# Side-chain changes in a minibinder against a Pseudomonas TetR family regulator

The target is a TetR family transcriptional regulator from Pseudomonas, possibly a single domain of it. Its binding site is a largely helical surface that mixes hydrophobic side chains with histidines and acidic residues.

Target sequence: MLPQQPTLRDALTLIVEMIVTEHRIAPALHKAIHEELPSTVRHMAKDEEHLQRQFSQVLRPFMKNVPDPELSIYLMGVAAHAIIHTVTADRPDLLGNPRFVIEVVTLLENYLSRTDEGISG

Starting binder, 69 residues: MLDRLAELMRRYFAHTPEDRIVVETIIRQTRRHHRAGEDESTLIRAVGFILNHYFGDPEKVREMLRELN

Initially, binder helix 2 lies along target Leu29, Ile33, Glu36, Leu37 and Val41, while helix 3 reaches target Glu22, Ile25 and the stretch from Ala45 to Asp47. All structures are modeled, and the effects on binding are estimates that no experiment has tested. Each variant changes the template, meaning the best binder so far.

## 1. Ile26Tyr

The Ile26Tyr variant is predicted to bind about as tightly as the template, which is kept. The ring preserves isoleucine's contact with target Ile33 and reaches Leu37. Elsewhere, binder His53 trades a hydrogen bond to target Asp47 for one to Glu22, so gains and losses may cancel.

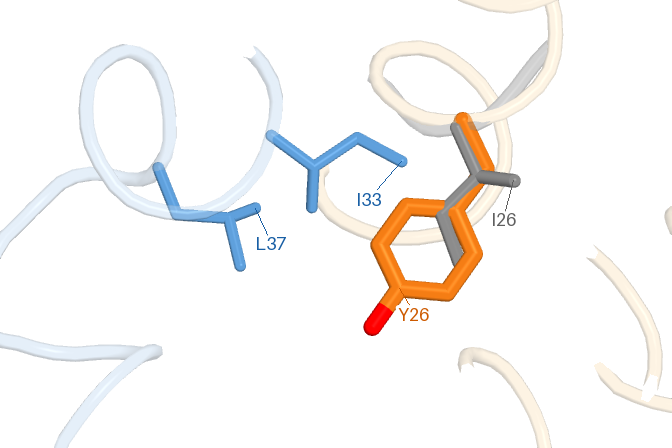
Ile26Tyr, with the old side chain in gray, the new one in orange, and target Ile33 and Leu37 in blue. Dashes in these pictures mark polar contacts in a single prediction; the text counts only contacts that most of the models share.

## 2. Tyr54Phe

Tyr54Phe leaves predicted binding essentially unchanged and is not adopted. Phenylalanine still rests against target Ile33, Leu37 and Ala45, and adds His34, suggesting that the tyrosine hydroxyl contributes little.

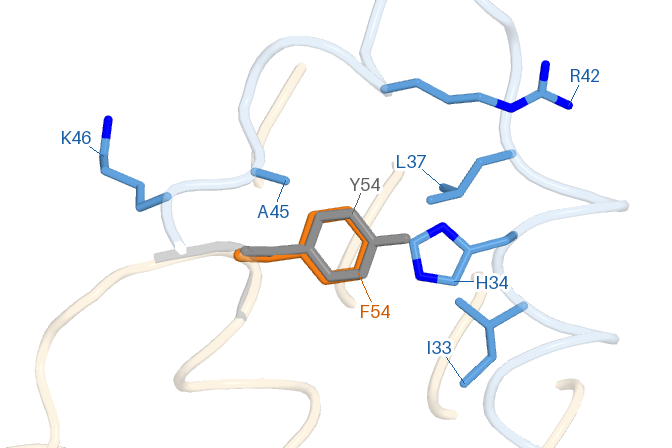
Tyr54Phe among target Ile33, His34, Leu37 and Ala45.

## 3. Thr42Ser

With Thr42Ser, predicted binding is about the same, and the template stays. Threonine only grazes target Ile25, and serine, lacking its methyl group, makes no persistent contact. There is apparently little to lose.

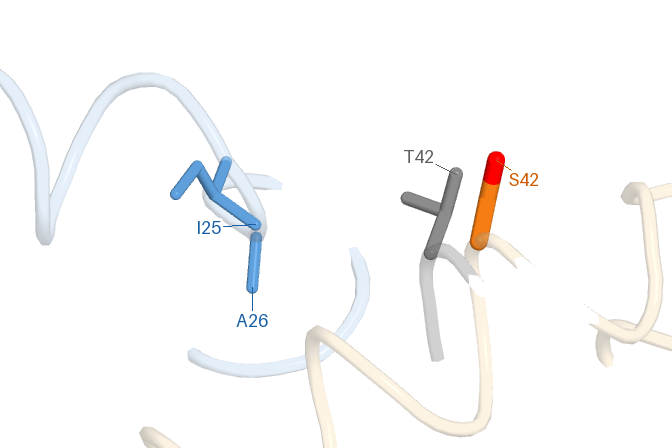
Thr42Ser with target Ile25 and Ala26.

## 4. Thr25Val

Thr25Val makes no appreciable difference to predicted binding and is set aside. Both similarly shaped side chains sit against target Ile33, Glu36 and Leu37, so exchanging a hydroxyl for a methyl group seems immaterial here.

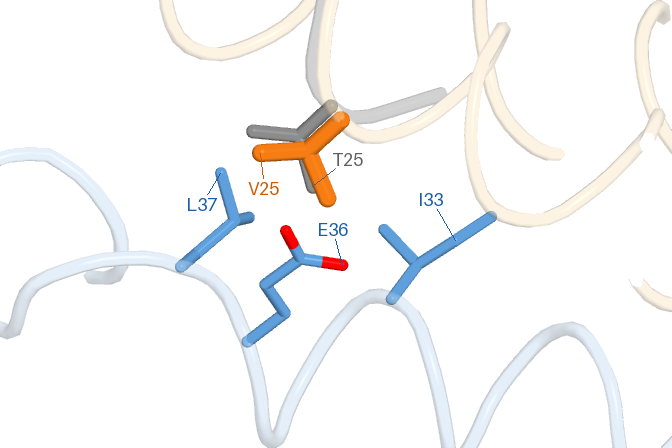
Thr25Val with target Ile33, Glu36 and Leu37.

## 5. Phe49Gln

The Phe49Gln variant is predicted to bind more weakly and is dropped. Glutamine still touches target Glu22 and Ile25, but a flexible amide probably covers their nonpolar atoms less well than an aromatic ring. Binder Tyr54 also loses contact with target Ala45.

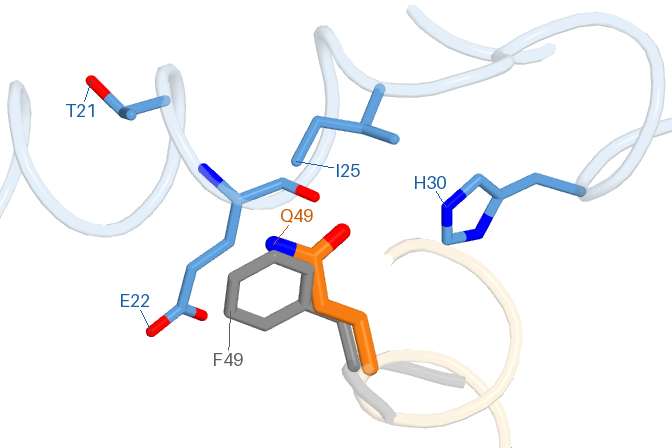
Phe49Gln with target Thr21, Glu22, Ile25 and His30.

## 6. Phe49Ser and His53Tyr

Carrying Phe49Ser and His53Tyr, the design is predicted to bind more weakly, and neither change is kept. Serine replaces ring packing against target Glu22 and Ile25 with a hydrogen bond to the Glu22 backbone. Tyrosine meets target His81 and hydrogen-bonds to His85, giving up histidine's backbone pairing with target Lys46 and Asp47. Either loss could be responsible.

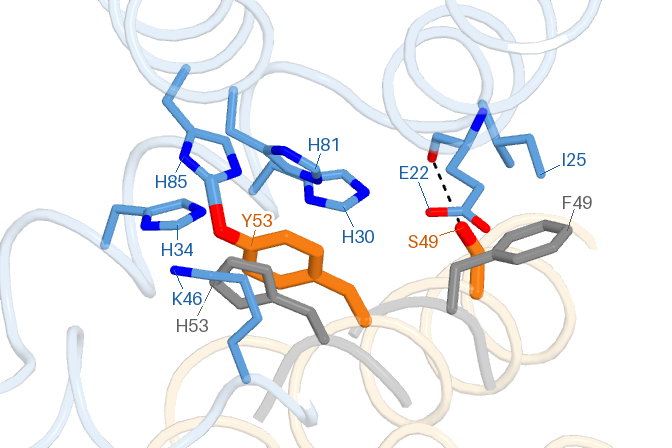
Phe49Ser and His53Tyr with target Glu22, Ile25, Lys46, His81 and His85.

## 7. Ile26Met and Tyr54Val

Ile26Met with Tyr54Val gives a variant predicted to bind more weakly, so the template stands. Methionine keeps the contact with target Ile33, whereas the short valine leaves target Ile33, Leu37 and Ala45 for His43. Binder Ile21 also separates from target Pro38 and Val41. The cost cannot be assigned to either change alone.

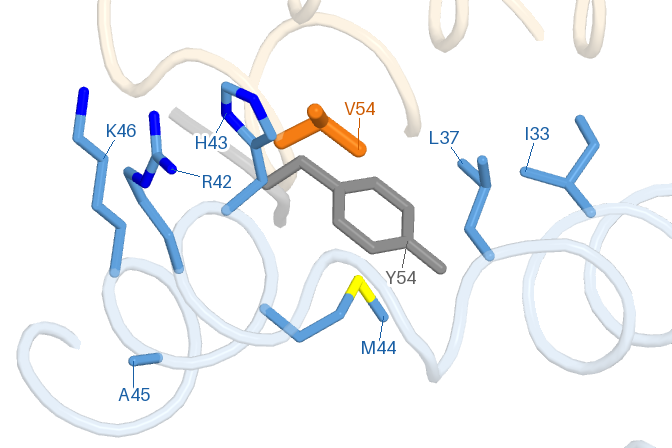
Tyr54Val with target Ile33, Leu37, His43 and Ala45.

## 8. His53Gln

The His53Gln variant is predicted to bind much more tightly and becomes the template. Glutamine preserves the backbone hydrogen bonds with target Lys46 and Asp47, while exchanging histidine's additional bond to Asp47 for one to target His23. Its flexible amide, both donor and acceptor, may suit this histidine-rich patch better than a ring, although the contacts hardly explain so large a gain.

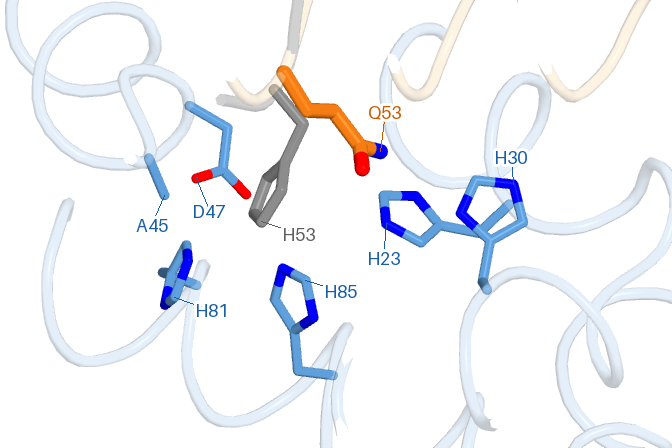
His53Gln with target His23, His30, Ala45 and Asp47.

## 9. Gln29Thr and Thr42Tyr

With Gln29Thr and Thr42Tyr, the binder is predicted to bind far more weakly, and both are discarded. Threonine retains glutamine's contacts with target Ala32, Ile33 and Glu36 and adds Leu29. Tyrosine turns a glancing approach to target Ile25 and Ala26 into packing, with a hydrogen bond to the Ala26 backbone. Although binder Thr25 loses target Ile33, the contacts do not account for the drop.

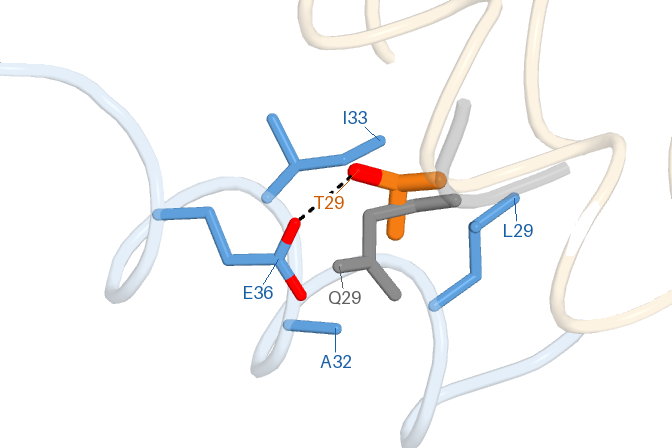
Gln29Thr with target Leu29, Ala32, Ile33 and Glu36.

## 10. Gln29Tyr and Phe55Glu

A variant combining Gln29Tyr and Phe55Glu is predicted to bind much more weakly and is rejected. It cannot be placed reliably on the target, so its contacts are unknown. Tyrosine might disrupt glutamine's hydrogen bond to target Glu36, or glutamate might be poorly accommodated where phenylalanine skims target Met44 and Lys46.

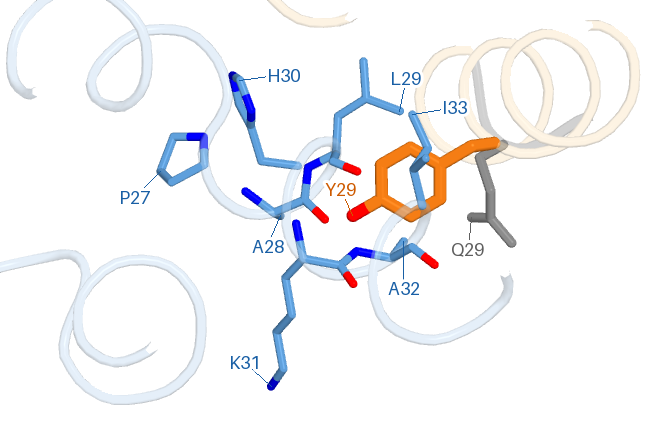
Gln29Tyr laid onto the template's pose, with target Leu29, Ala32 and Ile33.

## 11. Tyr54Leu

Tyr54Leu has little effect on predicted binding and is not retained. Leucine contacts target His43 in place of Leu37 and Ala45, while binder Val22 shifts from target Val41 and Met44 to Leu37 and His43. The rearranged contacts may compensate for those lost.

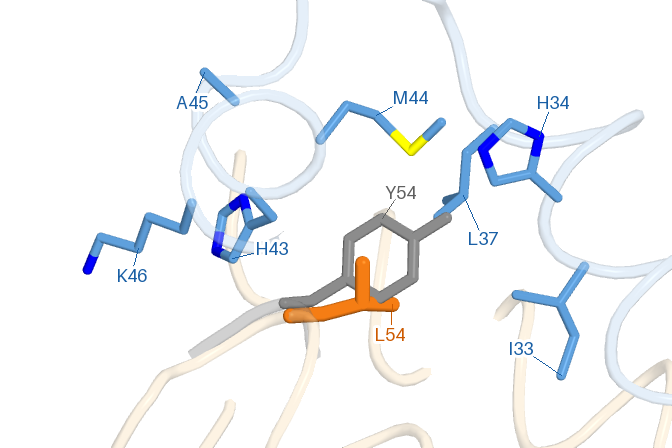
Tyr54Leu with target Leu37, His43, Met44 and Ala45.

## 12. Asp19Glu

After Asp19Glu, the design is predicted to bind more tightly and takes over as the template. Aspartate scarcely reaches target Met44, whereas glutamate lies against it, plausibly because the extra methylene adds length and nonpolar surface. Binder Gln29 also gains packing against target Glu36.

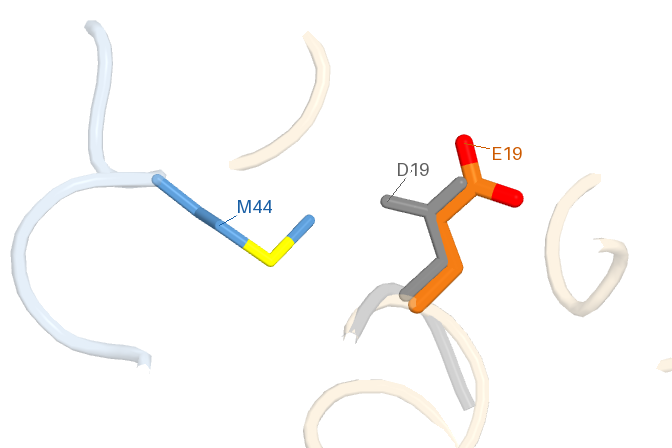
Asp19Glu with target Met44.

## 13. Tyr54Leu

On the updated template, Tyr54Leu leaves predicted binding level and is not carried forward. This time leucine keeps tyrosine's contacts with target Leu37 and Ala45, suggesting that a sizable aliphatic group can stand in for the ring. Binder Gln53 switches its hydrogen bond from target His23 to Glu22.

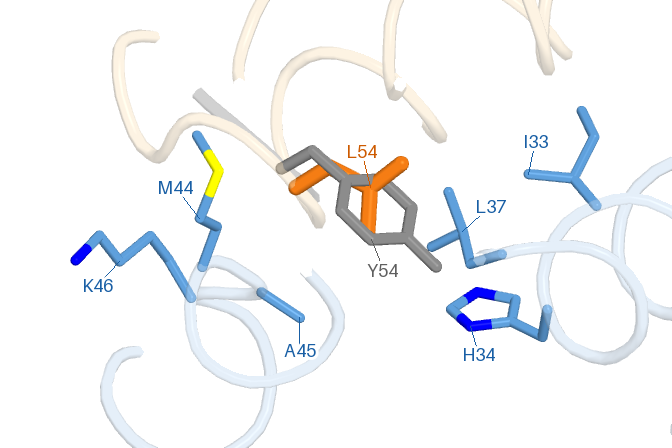
Tyr54Leu with target Ile33, His34, Leu37 and Ala45.

## 14. Thr25Ile

The Thr25Ile variant is predicted to bind about as tightly, so threonine stays. Isoleucine meets the same target residues, Ile33, Glu36 and Leu37. As with valine, greater hydrophobicity brings no evident benefit.

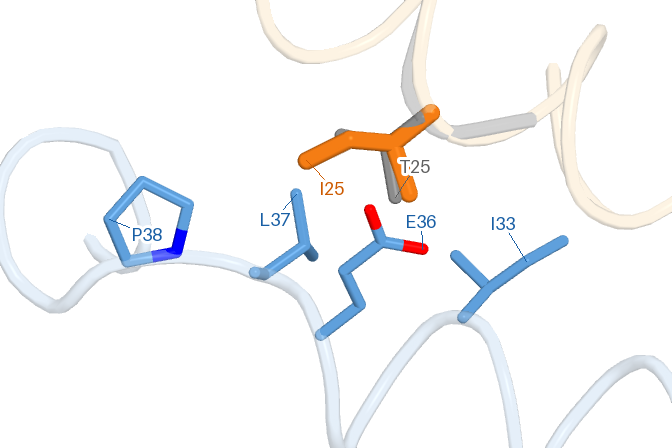
Thr25Ile with target Ile33, Glu36, Leu37 and Pro38.

## 15. Val47Arg

With Val47Arg, the design is predicted to bind more weakly, and valine is retained. Valine lightly brushes target Leu29, while arginine finds no lasting partner on the target. Neighboring binder Ala46 loses target Ile25, so the long, charged side chain may disturb how helix 3 sits on this hydrophobic patch.

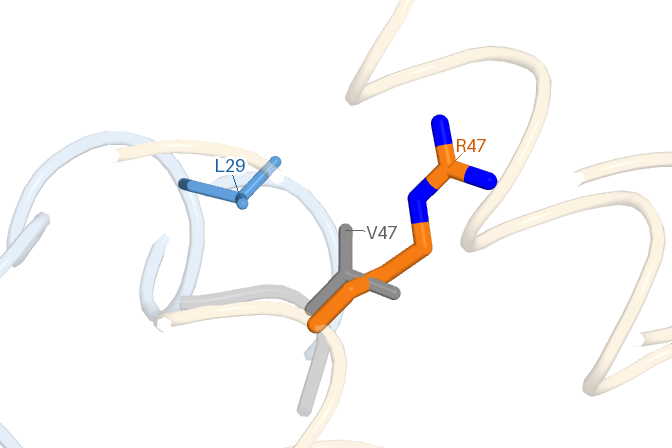
Val47Arg with target Leu29.

## 16. Glu7Asp and Ala46Phe

Together, Glu7Asp and Ala46Phe yield a variant predicted to bind more tightly, and both enter the template. Binder position 7, in helix 1, has no stable target contact before or after. Alanine touches only target Ile25, whereas phenylalanine also covers Ala26, Leu29, His30 and Ile33. This broader packing is a plausible explanation, but neither change is tested alone.

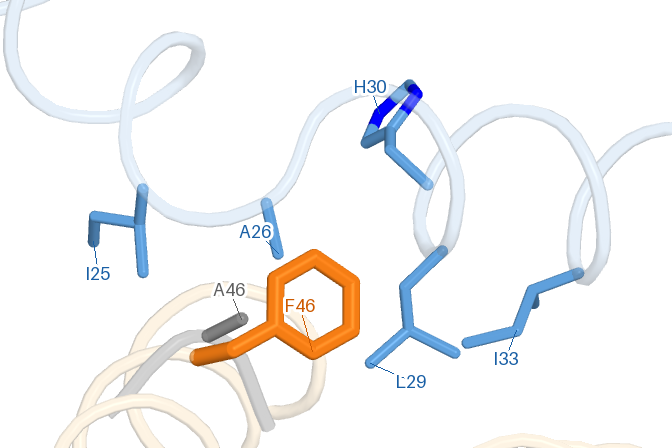
Ala46Phe with target Ile25, Ala26, Leu29, His30 and Ile33.

## 17. Ile21Ser

The Ile21Ser variant is predicted to bind far more weakly and is discarded. Isoleucine fits against target Pro38 and Val41, while the small, polar serine merely grazes Leu37. Binder Val22, Thr25 and Gln29 also lose contacts, suggesting that the isoleucine anchors helix 2.

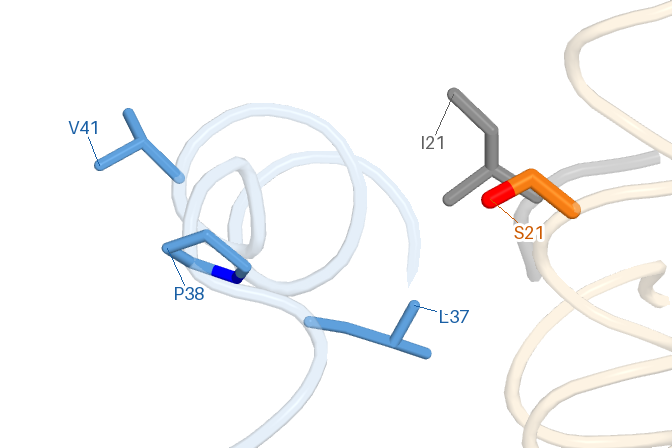
Ile21Ser with target Leu37, Pro38 and Val41.

## 18. Phe46Trp and Gln53Asp

When Phe46Trp accompanies Gln53Asp, the design is predicted to bind much more weakly, and the template is kept. No dependable bound arrangement emerges. Tryptophan may be too large for phenylalanine's place between target Ile25 and Ile33. Alternatively, aspartate may be repelled by target Asp47 and fail to reach His30, glutamine's hydrogen-bond partner in this template.

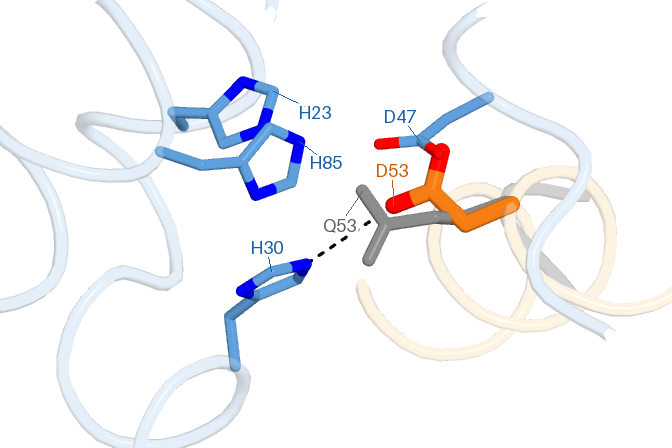
Gln53Asp with target His23, His30, Asp47 and His85.

## 19. Phe49Ser

With Phe49Ser alone, the binder is predicted to bind far more weakly, so phenylalanine remains. Its ring lies against target Glu22, His23 and His30, whereas serine only skims Glu22 and Ile25. Binder Phe46 also loses target Ile25, and binder Gln53 its bond to target His30, implying that the ring supports its neighbors.

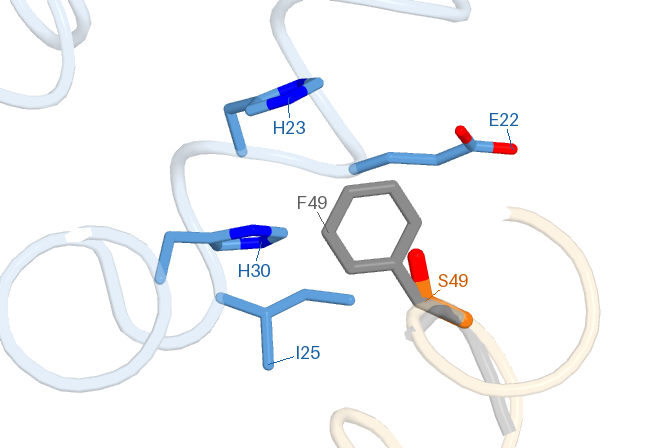
Phe49Ser with target Glu22, His23, Ile25 and His30.

## Final design and what the predictions favor

The best design is variant 16, which carries Glu7Asp, Asp19Glu, Ala46Phe and His53Gln. It is predicted to bind much more tightly than the starting binder, and its interface is modeled with confidence.

Final sequence: MLDRLADLMRRYFAHTPEERIVVETIIRQTRRHHRAGEDESTLIRFVGFILNQYFGDPEKVREMLRELN

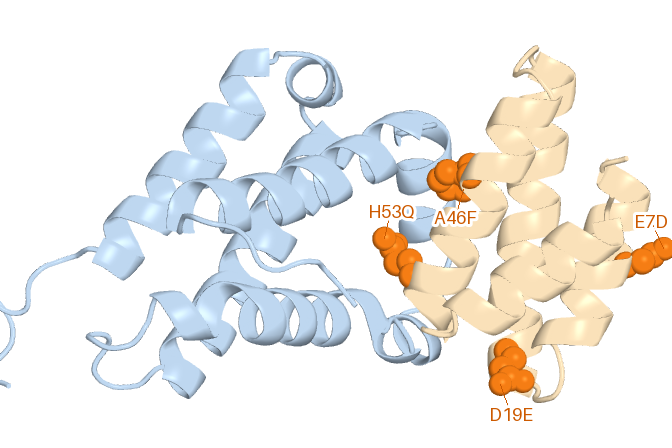
The final complex, with the target in pale blue, the binder in pale orange, and side chains that differ from the start as orange spheres.

On binder helix 2, the predictions favor hydrophobic Ile21 against target Pro38 and Val41, and the reach of glutamate at position 19 toward target Met44. Binder Arg28 and Gln29 supply a salt bridge and a hydrogen bond to target Glu36, though neither is varied alone. Binder position 25 accepts threonine, valine or isoleucine.

On helix 3, they favor an aromatic ring at position 49 and a neutral, flexible glutamine at 53, whose backbone pairs with target Lys46 and Asp47. Binder Phe46, favored in combination with Glu7Asp, covers the target surface from Ile25 to Ile33. Binder position 54 tolerates tyrosine, phenylalanine or leucine.

The predictions disfavor serine at binder position 21, serine or glutamine at 49, and arginine at 47. Replacing Gln29, or placing tyrosine or aspartate at 53, also warrants caution, although that evidence comes only from paired changes.